Computed binding to an actinomycete ATP-binding protein, one candidate at a time

The target is an ATP-binding protein from Actinomycetes, possibly a single domain of it; its partner is a 93-residue minibinder.

Target sequence: MVLYVVTGPPASGKTTYVQAHATPGAVVIDWDALATALTAGPGDSHRHPRPVQQVAHRARRAAIREGLRQSRGHDVWVVHSAPCPEAMAEYQAHGAHVITIDPGQDVVLARCEQLRPPASRDAALRWYAQRDTPPHPTMRVQSDITLSNDHGSRDW

Starting binder sequence: SEAEKQNAKNTARLTRNFFSFAKTYKAFLANNKQYAGDSVVIEIKAKFKKFAKFYDDFIDGKIKSSYAREALEKLFDFVLDFEALQAILAADQ

In silico complex, binder last:
Amino acid sequence: MVLYVVTGPPASGKTTYVQAHATPGAVVIDWDALATALTAGPGDSHRHPRPVQQVAHRARRAAIREGLRQSRGHDVWVVHSAPCPEAMAEYQAHGAHVITIDPGQDVVLARCEQLRPPASRDAALRWYAQRDTPPHPTMRVQSDITLSNDHGSRDW
Amino acid sequence: SEAEKQNAKNTARLTRNFFSFAKTYKAFLANNKQYAGDSVVIEIKAKFKKFAKFYDDFIDGKIKSSYAREALEKLFDFVLDFEALQAILAADQ
């Protein structure tokens, strides 16, 4: 059974892609769906008070952890726009099939302006900026971080 | 043994992932001092301090290498919590 991680900017069509390709009964983990399910009555699926956001993030975290465990025996889809390298490394350690949904920056920005709150446009711009960022160098700087003292080549 | 090999692999992953994450986390705090009083920032700093103490003890050999898998899971939780914090702060602007 397969773990899928679906990446892409806001409004790229990630949810539509998952709904078109997931087999019936597959687990789908999507922050917007969780936030909606955790809110009473009809509401704005893209605008949530901070308490709803915090609850939905904790629900998503728990769902992802359990979903990774279940993916050995069941299809699991995680919608995650821009996983950081550490999150991506954990997904890949679980054998994730990574799918990127990107219809192009112009299409995404147009959809964000027509269909989403203003913050979605900024998130889309950040998503595209991150893709264009050169690989960062290995860090070897002195720091107030609490990592153990010089641990081999990880000198701070 | 097979378990010892897995523990060594998990330790290497933990070291690499924590080093990379700590770089990003520290840069975020340095660049976003205006949020230092926000409850979600205070909470994540406390979590980071606890994890960094655990990591130091683990590297110093005070904690068995068999806990490396659990440590990776805790780091993954923390990585997701940090992403959530950034999303929450961005939404408040």

All structures and outcomes below were computed from modelled interfaces; none was measured by experiment.

1. The first candidate carried two edits, Arg13 to Met and Asp92 to Glu. In the starting binder, Arg13 on helix 1 formed a salt bridge with target Glu90, and Asp92 at the end of helix 3 formed one with target Arg50. Looking at Arg13 to Met with Asp92 to Glu, the predicted binding verdict was favorable. Met13 packed on target Ala89 in place of the salt bridge, while Glu92 kept the pairing with Arg50 and also packed on it. Glu preserves the negative charge on a longer side chain, which probably suits Arg50, though the two effects cannot be separated. Both edits entered the reference.

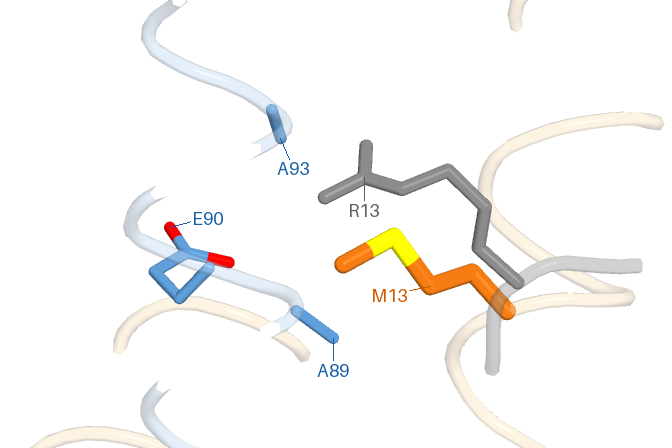
Close-up of Arg13 to Met near target Ala89, Glu90 and Ala93, with the old side chain gray, the new one orange and the target's residues blue. These views use one predicted model apiece and draw its polar contacts as dashes; the text counts only contacts that most of the models share.

2. The next edits were Phe76 to Pro and Ala84 to Tyr, both on helix 3. Phe76 packed on target Ile64, Arg65, Leu68, Ala87, Glu90 and Tyr91, and Ala84 packed on target His57. With Phe76 to Pro and Ala84 to Tyr, target binding was predicted to be greatly diminished. The model gave no reliable placement, so there were no new contacts to read. Losing the large aromatic ring of Phe76 probably contributed, but the pair was not split. The reference stayed as it was.

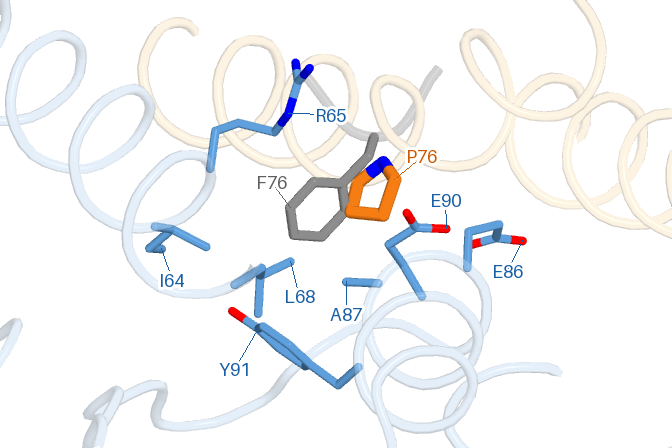
Close-up of Phe76 to Pro, the variant laid onto the earlier design's pose, with target Ile64, Arg65, Leu68, Glu86, Ala87, Glu90 and Tyr91.

3. This candidate combined Ala22 to Gly on helix 1 with Ala90 to Val on helix 3. Ala22 packed on target Leu147; Ala90 made only glancing contact with target Ala119 and Arg126. Carrying both edits, the binder was predicted to be no different, or nearly so, from the reference. Gly22 had no lasting target contact, and Val90 only grazed Arg126. Both sites probably contribute little, since small side chains were exchanged at thin contacts. Neither edit was kept.

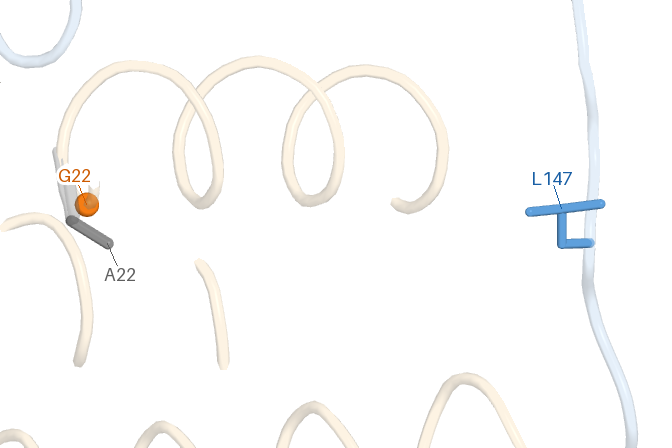
Close-up of Ala22 to Gly near target Leu147.

4. Here the edits were Val40 to Leu on helix 2 and Ala91 to Ser on helix 3. Val40 touched target Arg50 and Gln54 only lightly, as Ala91 did target Gln53 and Ala119. Binding-wise, the Val40 to Leu, Ala91 to Ser candidate was predicted to be improved. Leu40 now packed on Arg50 and Gln54, and Ser91 hydrogen-bonded to Gln53. The gain came despite the loss of salt bridges from Glu43 to target Arg58 and from Glu83 to target Arg60. A larger hydrophobic group and a new polar one plausibly filled weak spots. Both edits joined the reference.

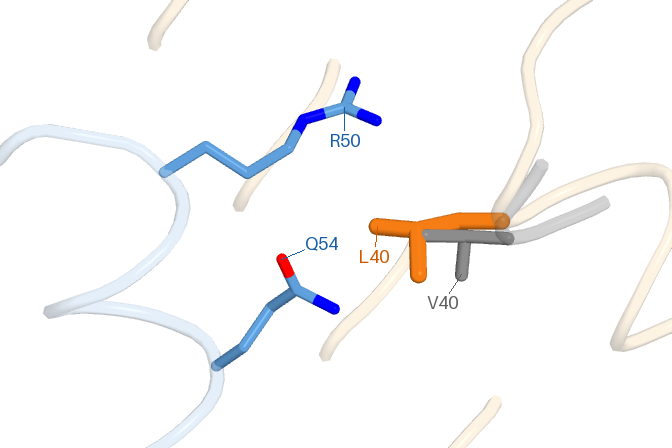
Close-up of Val40 to Leu near target Arg50 and Gln54.

5. The edits were Asn17 to Phe on helix 1 and Leu80 to Tyr on helix 3. Asn17 packed on target Glu86, and Leu80 on target Arg61. Looking at Asn17 to Phe with Leu80 to Tyr, the predicted verdict was strongly unfavorable. Yet contacts were added: Phe17 reached Glu86 and Ala89, while Tyr80 packed on His57, Arg60 and Arg61 and hydrogen-bonded to Arg60 and to the backbone of His57. The binder shifted, and Arg69 lost its salt bridge with target Glu90. That lost charge pairing may be part of the cost. The reference was unchanged.

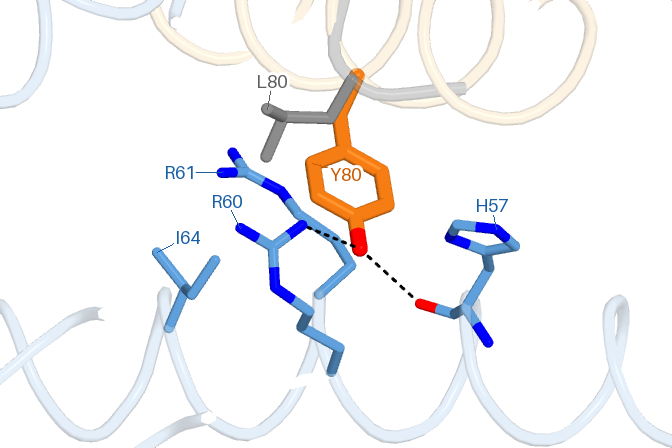
Close-up of Leu80 to Tyr, the old binder laid onto the new pose, with target His57, Arg60, Arg61 and Ile64.

6. Ala84 to Leu on helix 3 was paired with Gln93 to Lys in the tail. Ala84 packed on target His57, whereas Gln93 had no lasting contact. With Ala84 to Leu and Gln93 to Lys, target binding was predicted to be diminished. Leu84 packed on Gln54 and His57, and Lys93 formed a salt bridge with target Asp122, but Glu73 lost its salt bridge with target Arg65 and Phe76 no longer packed on that arginine. The bulkier Leu84 may have displaced these neighbors. The reference stood.

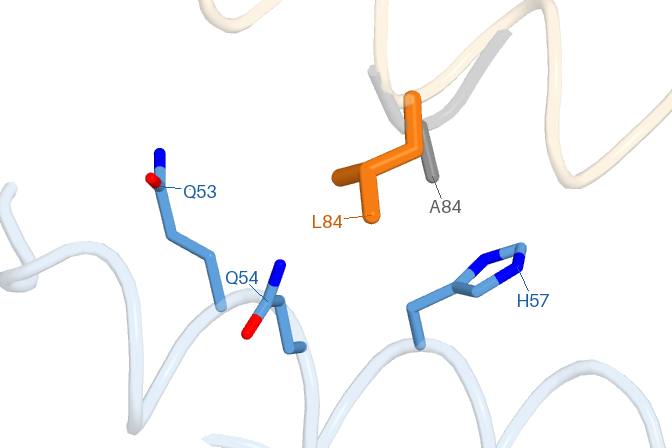
Close-up of Ala84 to Leu near target Gln53, Gln54 and His57.

7. Two acidic residues of helix 3 were edited: Asp81 to Gln and Glu83 to Leu. Asp81 packed on and formed a salt bridge with target Arg61; Glu83 packed on and hydrogen-bonded to target His80. Carrying both edits, the binder was predicted to be much weaker than the reference. No dependable pose emerged, so no new contacts can be described. Removing two negative charges beside a basic surface is a likely cause. The reference was retained.

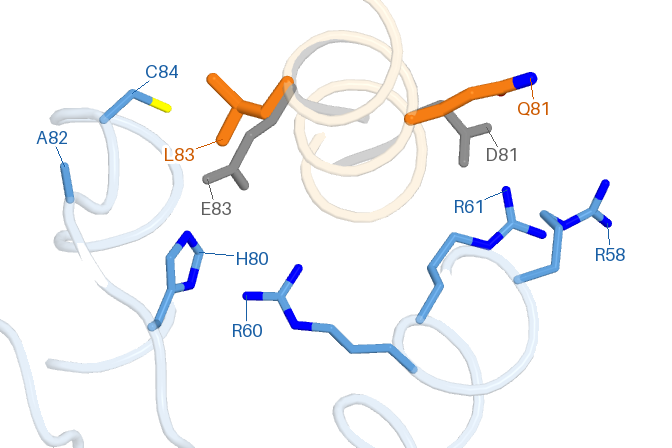
Close-up of Glu83 to Leu and Asp81 to Gln, the variant laid onto the earlier design's pose, with target Arg58, Arg60, Arg61, His80, Ala82 and Cys84.

8. The edits were Phe21 to Trp on helix 1 and Phe76 to Val on helix 3. Phe21 packed on target Glu86 and hydrogen-bonded to it through its own backbone; Phe76 held its broad contact from Ile64 to Tyr91. Binding-wise, the Phe21 to Trp, Phe76 to Val candidate was predicted to be severely impaired. Trp21 packed on target Cys84 and His136 and hydrogen-bonded to His136, but Val76 touched only Glu86. Valine is probably too small to replace the ring at 76, although Trp21 could share the blame. Neither edit was adopted.

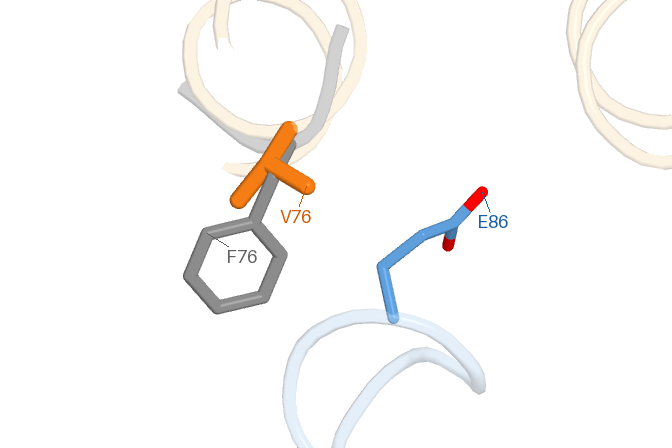
Close-up of Phe76 to Val, the old binder laid onto the new pose, with target Glu86.

9. Leu80 to Gln and Ala87 to Phe both fell on helix 3. Leu80 packed on target Arg61, and Ala87 lay lightly against target Gln53 and His57. Looking at Leu80 to Gln with Ala87 to Phe, the predicted verdict was strongly unfavorable. Gln80 still packed on Arg61 and Phe87 only brushed Gln53, but the binder moved and the Glu73 salt bridge with Arg65 disappeared. The large ring at 87 may have forced that shift. The reference did not change.

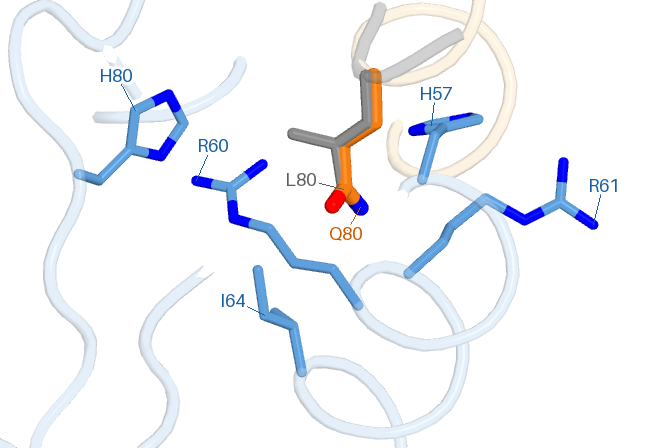
Close-up of Leu80 to Gln near target His57, Arg60, Arg61, Ile64 and His80.

10. Asp81 to Gln returned, now with Ala87 to Lys. Asp81 held its salt bridge with target Arg61, and Ala87 its light contact with Gln53 and His57. With Asp81 to Gln and Ala87 to Lys, target binding was predicted to be greatly diminished. Gln81 packed on Arg61 without a charge pair, and Lys87 packed on His57 but sat near the like-charged Arg60. Glu73 again lost Arg65, even as Asp77 gained a salt bridge with Arg61. Less negative charge and more positive charge probably suit this basic surface poorly. The reference held.

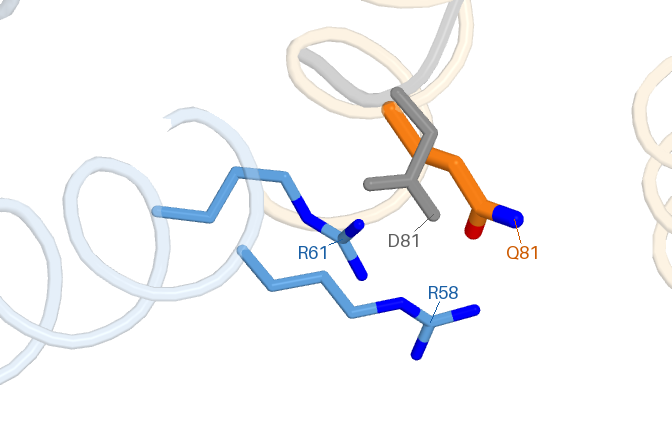
Close-up of Asp81 to Gln near target Arg58 and Arg61.

11. Asp38 to Tyr, in a loop, was combined with Ala84 to Ser on helix 3. Asp38 formed a salt bridge with target Arg50, and Ala84 packed on target His57. Carrying both edits, the binder was predicted to be weaker than the reference. Tyr38 had no lasting contact; Ser84 packed on His57 and added a hydrogen bond to it. Asp81 and Glu83 picked up salt bridges with target Arg58 and Arg60, yet these did not compensate. The missing charge at 38 is a plausible reason. The edits were dropped.

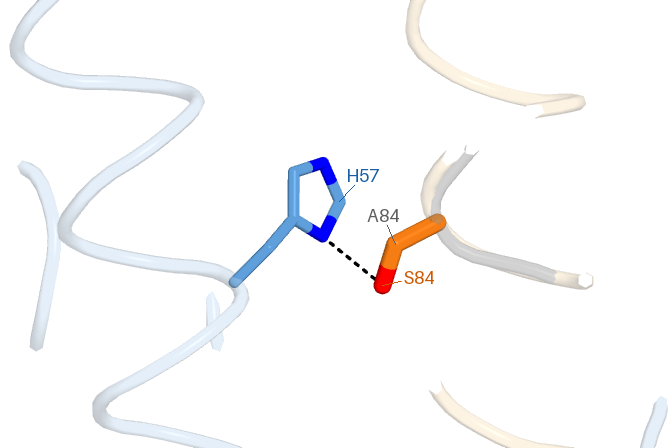
Close-up of Ala84 to Ser, the old binder laid onto the new pose, with target His57.

12. This candidate carried Leu80 to Asp and Ser91 to Leu, both on helix 3. Leu80 packed on target Arg61, and Ser91 hydrogen-bonded to target Gln53. Binding-wise, the Leu80 to Asp, Ser91 to Leu candidate was predicted to be severely impaired. The binder could not be placed reliably. An acid near Arg61 might have been expected to help, so charge alone does not explain the result; losing the hydrophobic Leu80 may matter more. The reference remained.

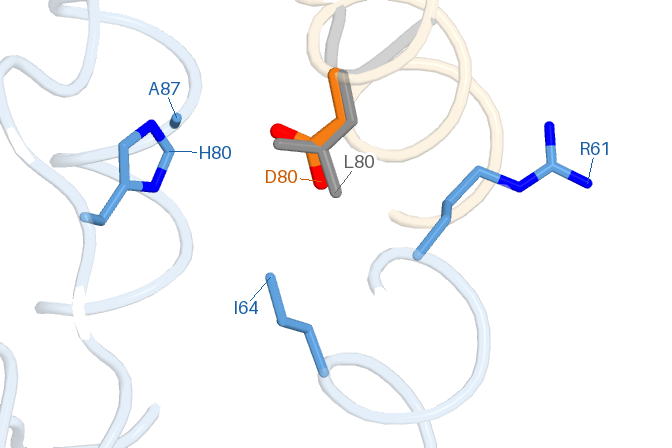
Close-up of Leu80 to Asp, the variant laid onto the earlier design's pose, with target Arg61, Ile64, His80 and Ala87.

13. Ile88 to Met and Glu92 to Arg were made toward the end of helix 3. Ile88 packed on target Arg50, Gln53 and His57, and Glu92 formed its salt bridge with Arg50. Looking at Ile88 to Met with Glu92 to Arg, the predicted verdict was unfavorable. Met88 packed on Arg50, Gln54 and His57, but Arg92 now lay against the like-charged Arg50. Leu40 lost its packing and Ser91 its hydrogen bond. Charge repulsion at 92 is the likeliest reason. Neither edit was kept.

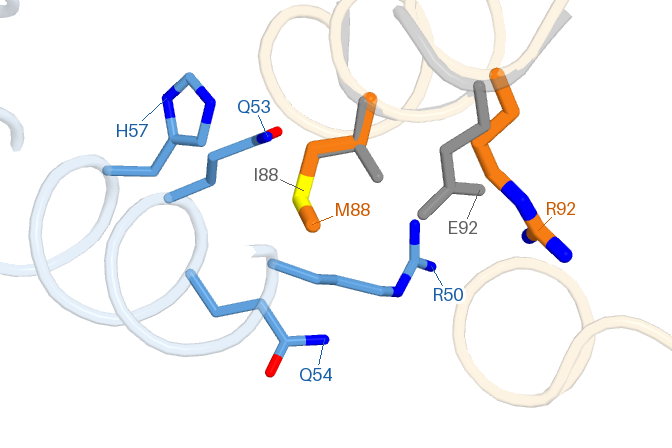
Close-up of Ile88 to Met and Glu92 to Arg, the old binder laid onto the new pose, with target Arg50, Gln53, Gln54 and His57.

14. Glu73 to Phe was joined by Glu83 to Leu on helix 3. Glu73 packed on and formed a salt bridge with target Arg65; Glu83 packed on and hydrogen-bonded to target His80. With Glu73 to Phe and Glu83 to Leu, target binding was predicted to be greatly diminished. Again no trustworthy pose resulted. Two acids were exchanged for hydrophobic groups, so lost charge complementarity is a fair inference. The reference was unaltered.

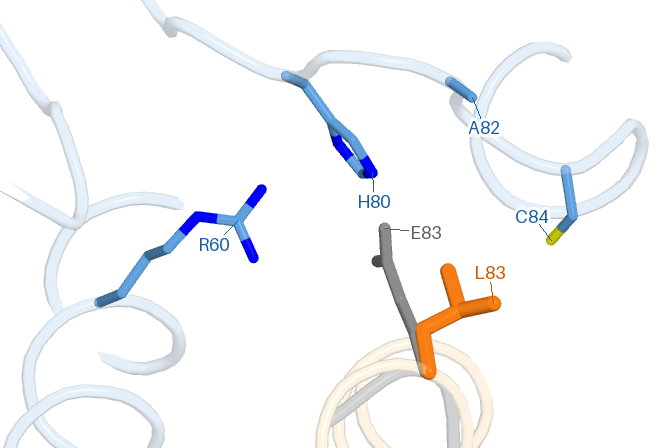
Close-up of Glu83 to Leu, the variant laid onto the earlier design's pose, with target Arg60, His80, Ala82 and Cys84.

15. Asp77 to Trp and Glu92 to Gln also lay on helix 3. Asp77 packed on target Arg61 and Arg65, with a salt bridge to Arg65; Glu92 paired with Arg50. Carrying both edits, the binder was predicted to be weaker than the reference. Trp77 packed on Arg61, Ile64 and Arg65, and Gln92 hydrogen-bonded to Arg50. Contact area persisted, but two salt bridges were gone, which probably explains the loss. The edits were not carried forward.

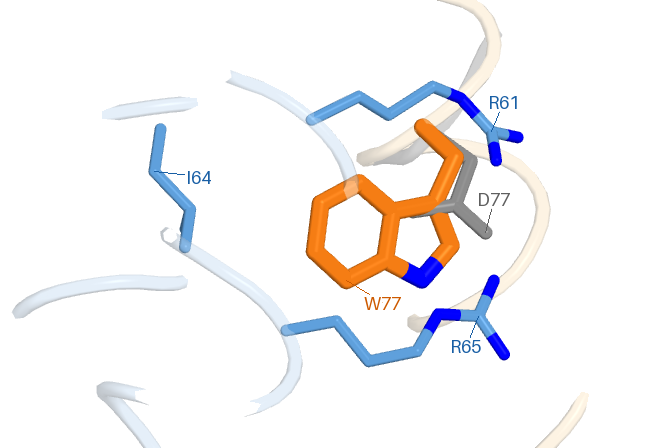
Close-up of Asp77 to Trp, the old binder laid onto the new pose, with target Arg61, Ile64 and Arg65.

16. The edits were Phe21 to Val on helix 1 and Leu40 to Ile on helix 2. Phe21 packed on target Glu86 and made a backbone hydrogen bond to it; Leu40 packed on Arg50 and Gln54. Binding-wise, the Phe21 to Val, Leu40 to Ile candidate was predicted to be essentially unchanged. Val21 still packed on Glu86 without the hydrogen bond, and Ile40 packed on Arg50 alone. Both replacements stayed hydrophobic, which may be enough at these sites. The reference was left as it was.

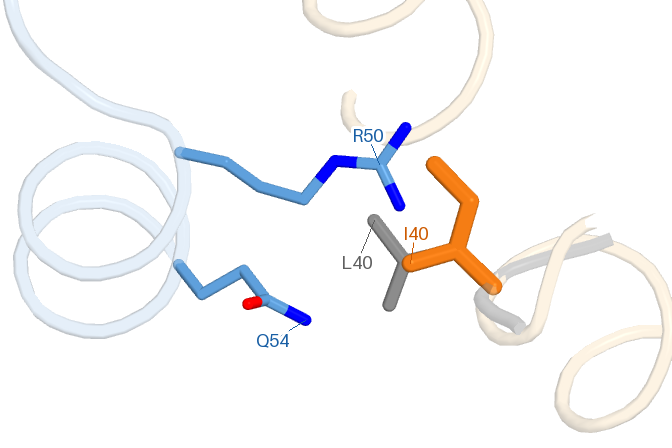
Close-up of Leu40 to Ile near target Arg50 and Gln54.

17. Asn17 to Ala and Phe21 to Tyr were both on helix 1, where each original residue packed on target Glu86 and Phe21 added its backbone hydrogen bond. Looking at Asn17 to Ala with Phe21 to Tyr, the predicted verdict was unfavorable. Ala17 and Tyr21 kept all of those contacts. The binder shifted, however, and Glu73 and Phe76 no longer packed on target Arg65. The local contacts do not explain the loss. The reference persisted.

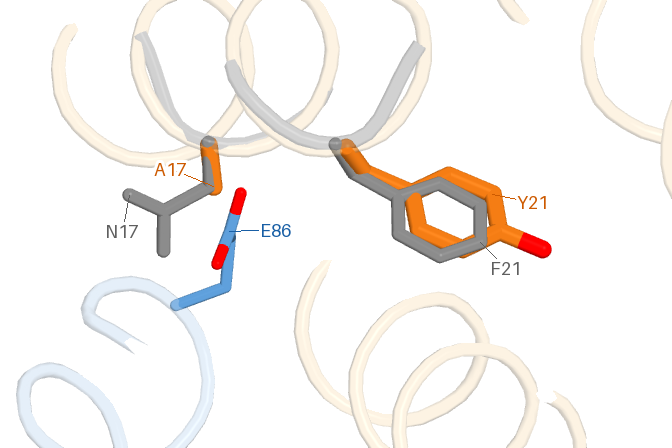
Close-up of Phe21 to Tyr and Asn17 to Ala, the old binder laid onto the new pose, with target Glu86.

18. Arg69 to Lys was combined with Asp77 to Tyr on helix 3. Arg69 formed a salt bridge with target Glu90, and Asp77 one with target Arg65. With Arg69 to Lys and Asp77 to Tyr, target binding was predicted to be greatly diminished. Lys69 had no lasting contact despite its positive charge, and Tyr77 packed on Arg61 and Arg65 without a charge pair. Losing both salt bridges is the probable reason. Neither edit was retained.

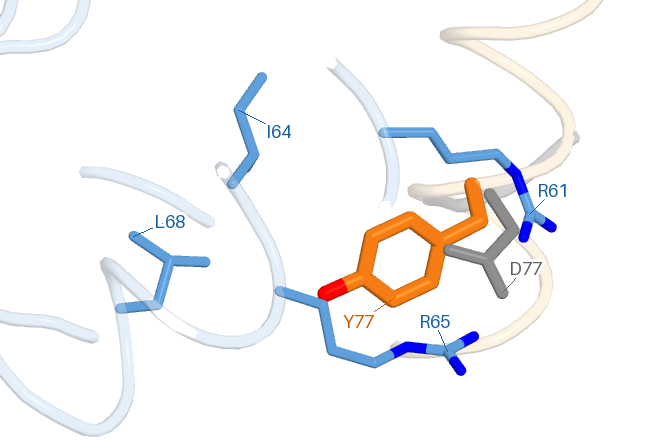
Close-up of Asp77 to Tyr, the old binder laid onto the new pose, with target Arg61, Ile64, Arg65 and Leu68.

The overall best was therefore the fourth candidate, carrying Arg13 to Met, Val40 to Leu, Ala91 to Ser and Asp92 to Glu. It was predicted to bind better than the starting design.

Final binder sequence: SEAEKQNAKNTAMLTRNFFSFAKTYKAFLANNKQYAGDSLVIEIKAKFKKFAKFYDDFIDGKIKSSYAREALEKLFDFVLDFEALQAILASEQ

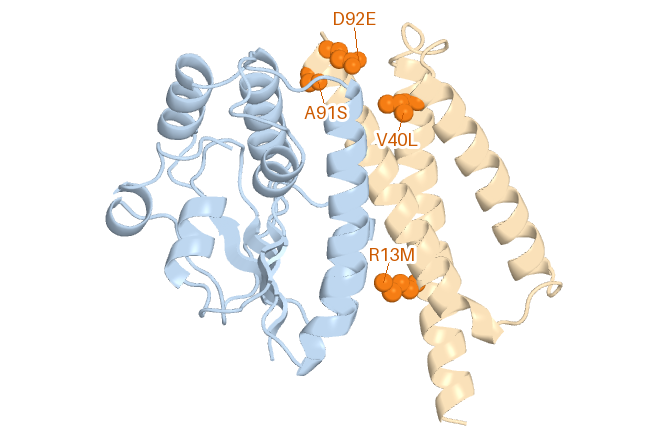
The whole final complex, target pale blue and binder pale orange, with the side chains that differ from the start, at 13, 40, 91 and 92, as orange spheres.

What this target wants from a binder

The predictions favor a helix 3 that sets acids against the target's arginines. Asp77 and Glu73 faced Arg65, Asp81 faced Arg61, and Glu92, with Asp38 from its loop, faced Arg50. Every candidate that replaced one of these acids with a neutral or basic residue was predicted to be weaker, though always alongside a second edit. Glu83, beside His80, followed the same pattern. The one acid-for-acid exchange, Asp92 to Glu, belonged to an improved pair.

Between the acids, the predictions favor hydrophobic side chains: a large aromatic at 76, where Pro and Val both appeared in much weaker candidates, and Leu at 80, where Tyr, Gln and Asp did. Leu or Ile seems to serve at 40. Alanine looks best left alone at 84 and 87, since every larger replacement came in a weaker pair. Ser91 offers a useful hydrogen bond to Gln53, and Arg69 a salt bridge to Glu90 that Lys did not reproduce.

Helix 1 gave less certain lessons. Met was accepted at 13 and Val at 21, while edits at 17 appeared only in weaker pairs. What to avoid is clearer: positive charge near Arg50 and Arg60, uncharged substitutes for the acids, and trust in added contacts alone, because several candidates gained contacts and were still predicted to bind less well.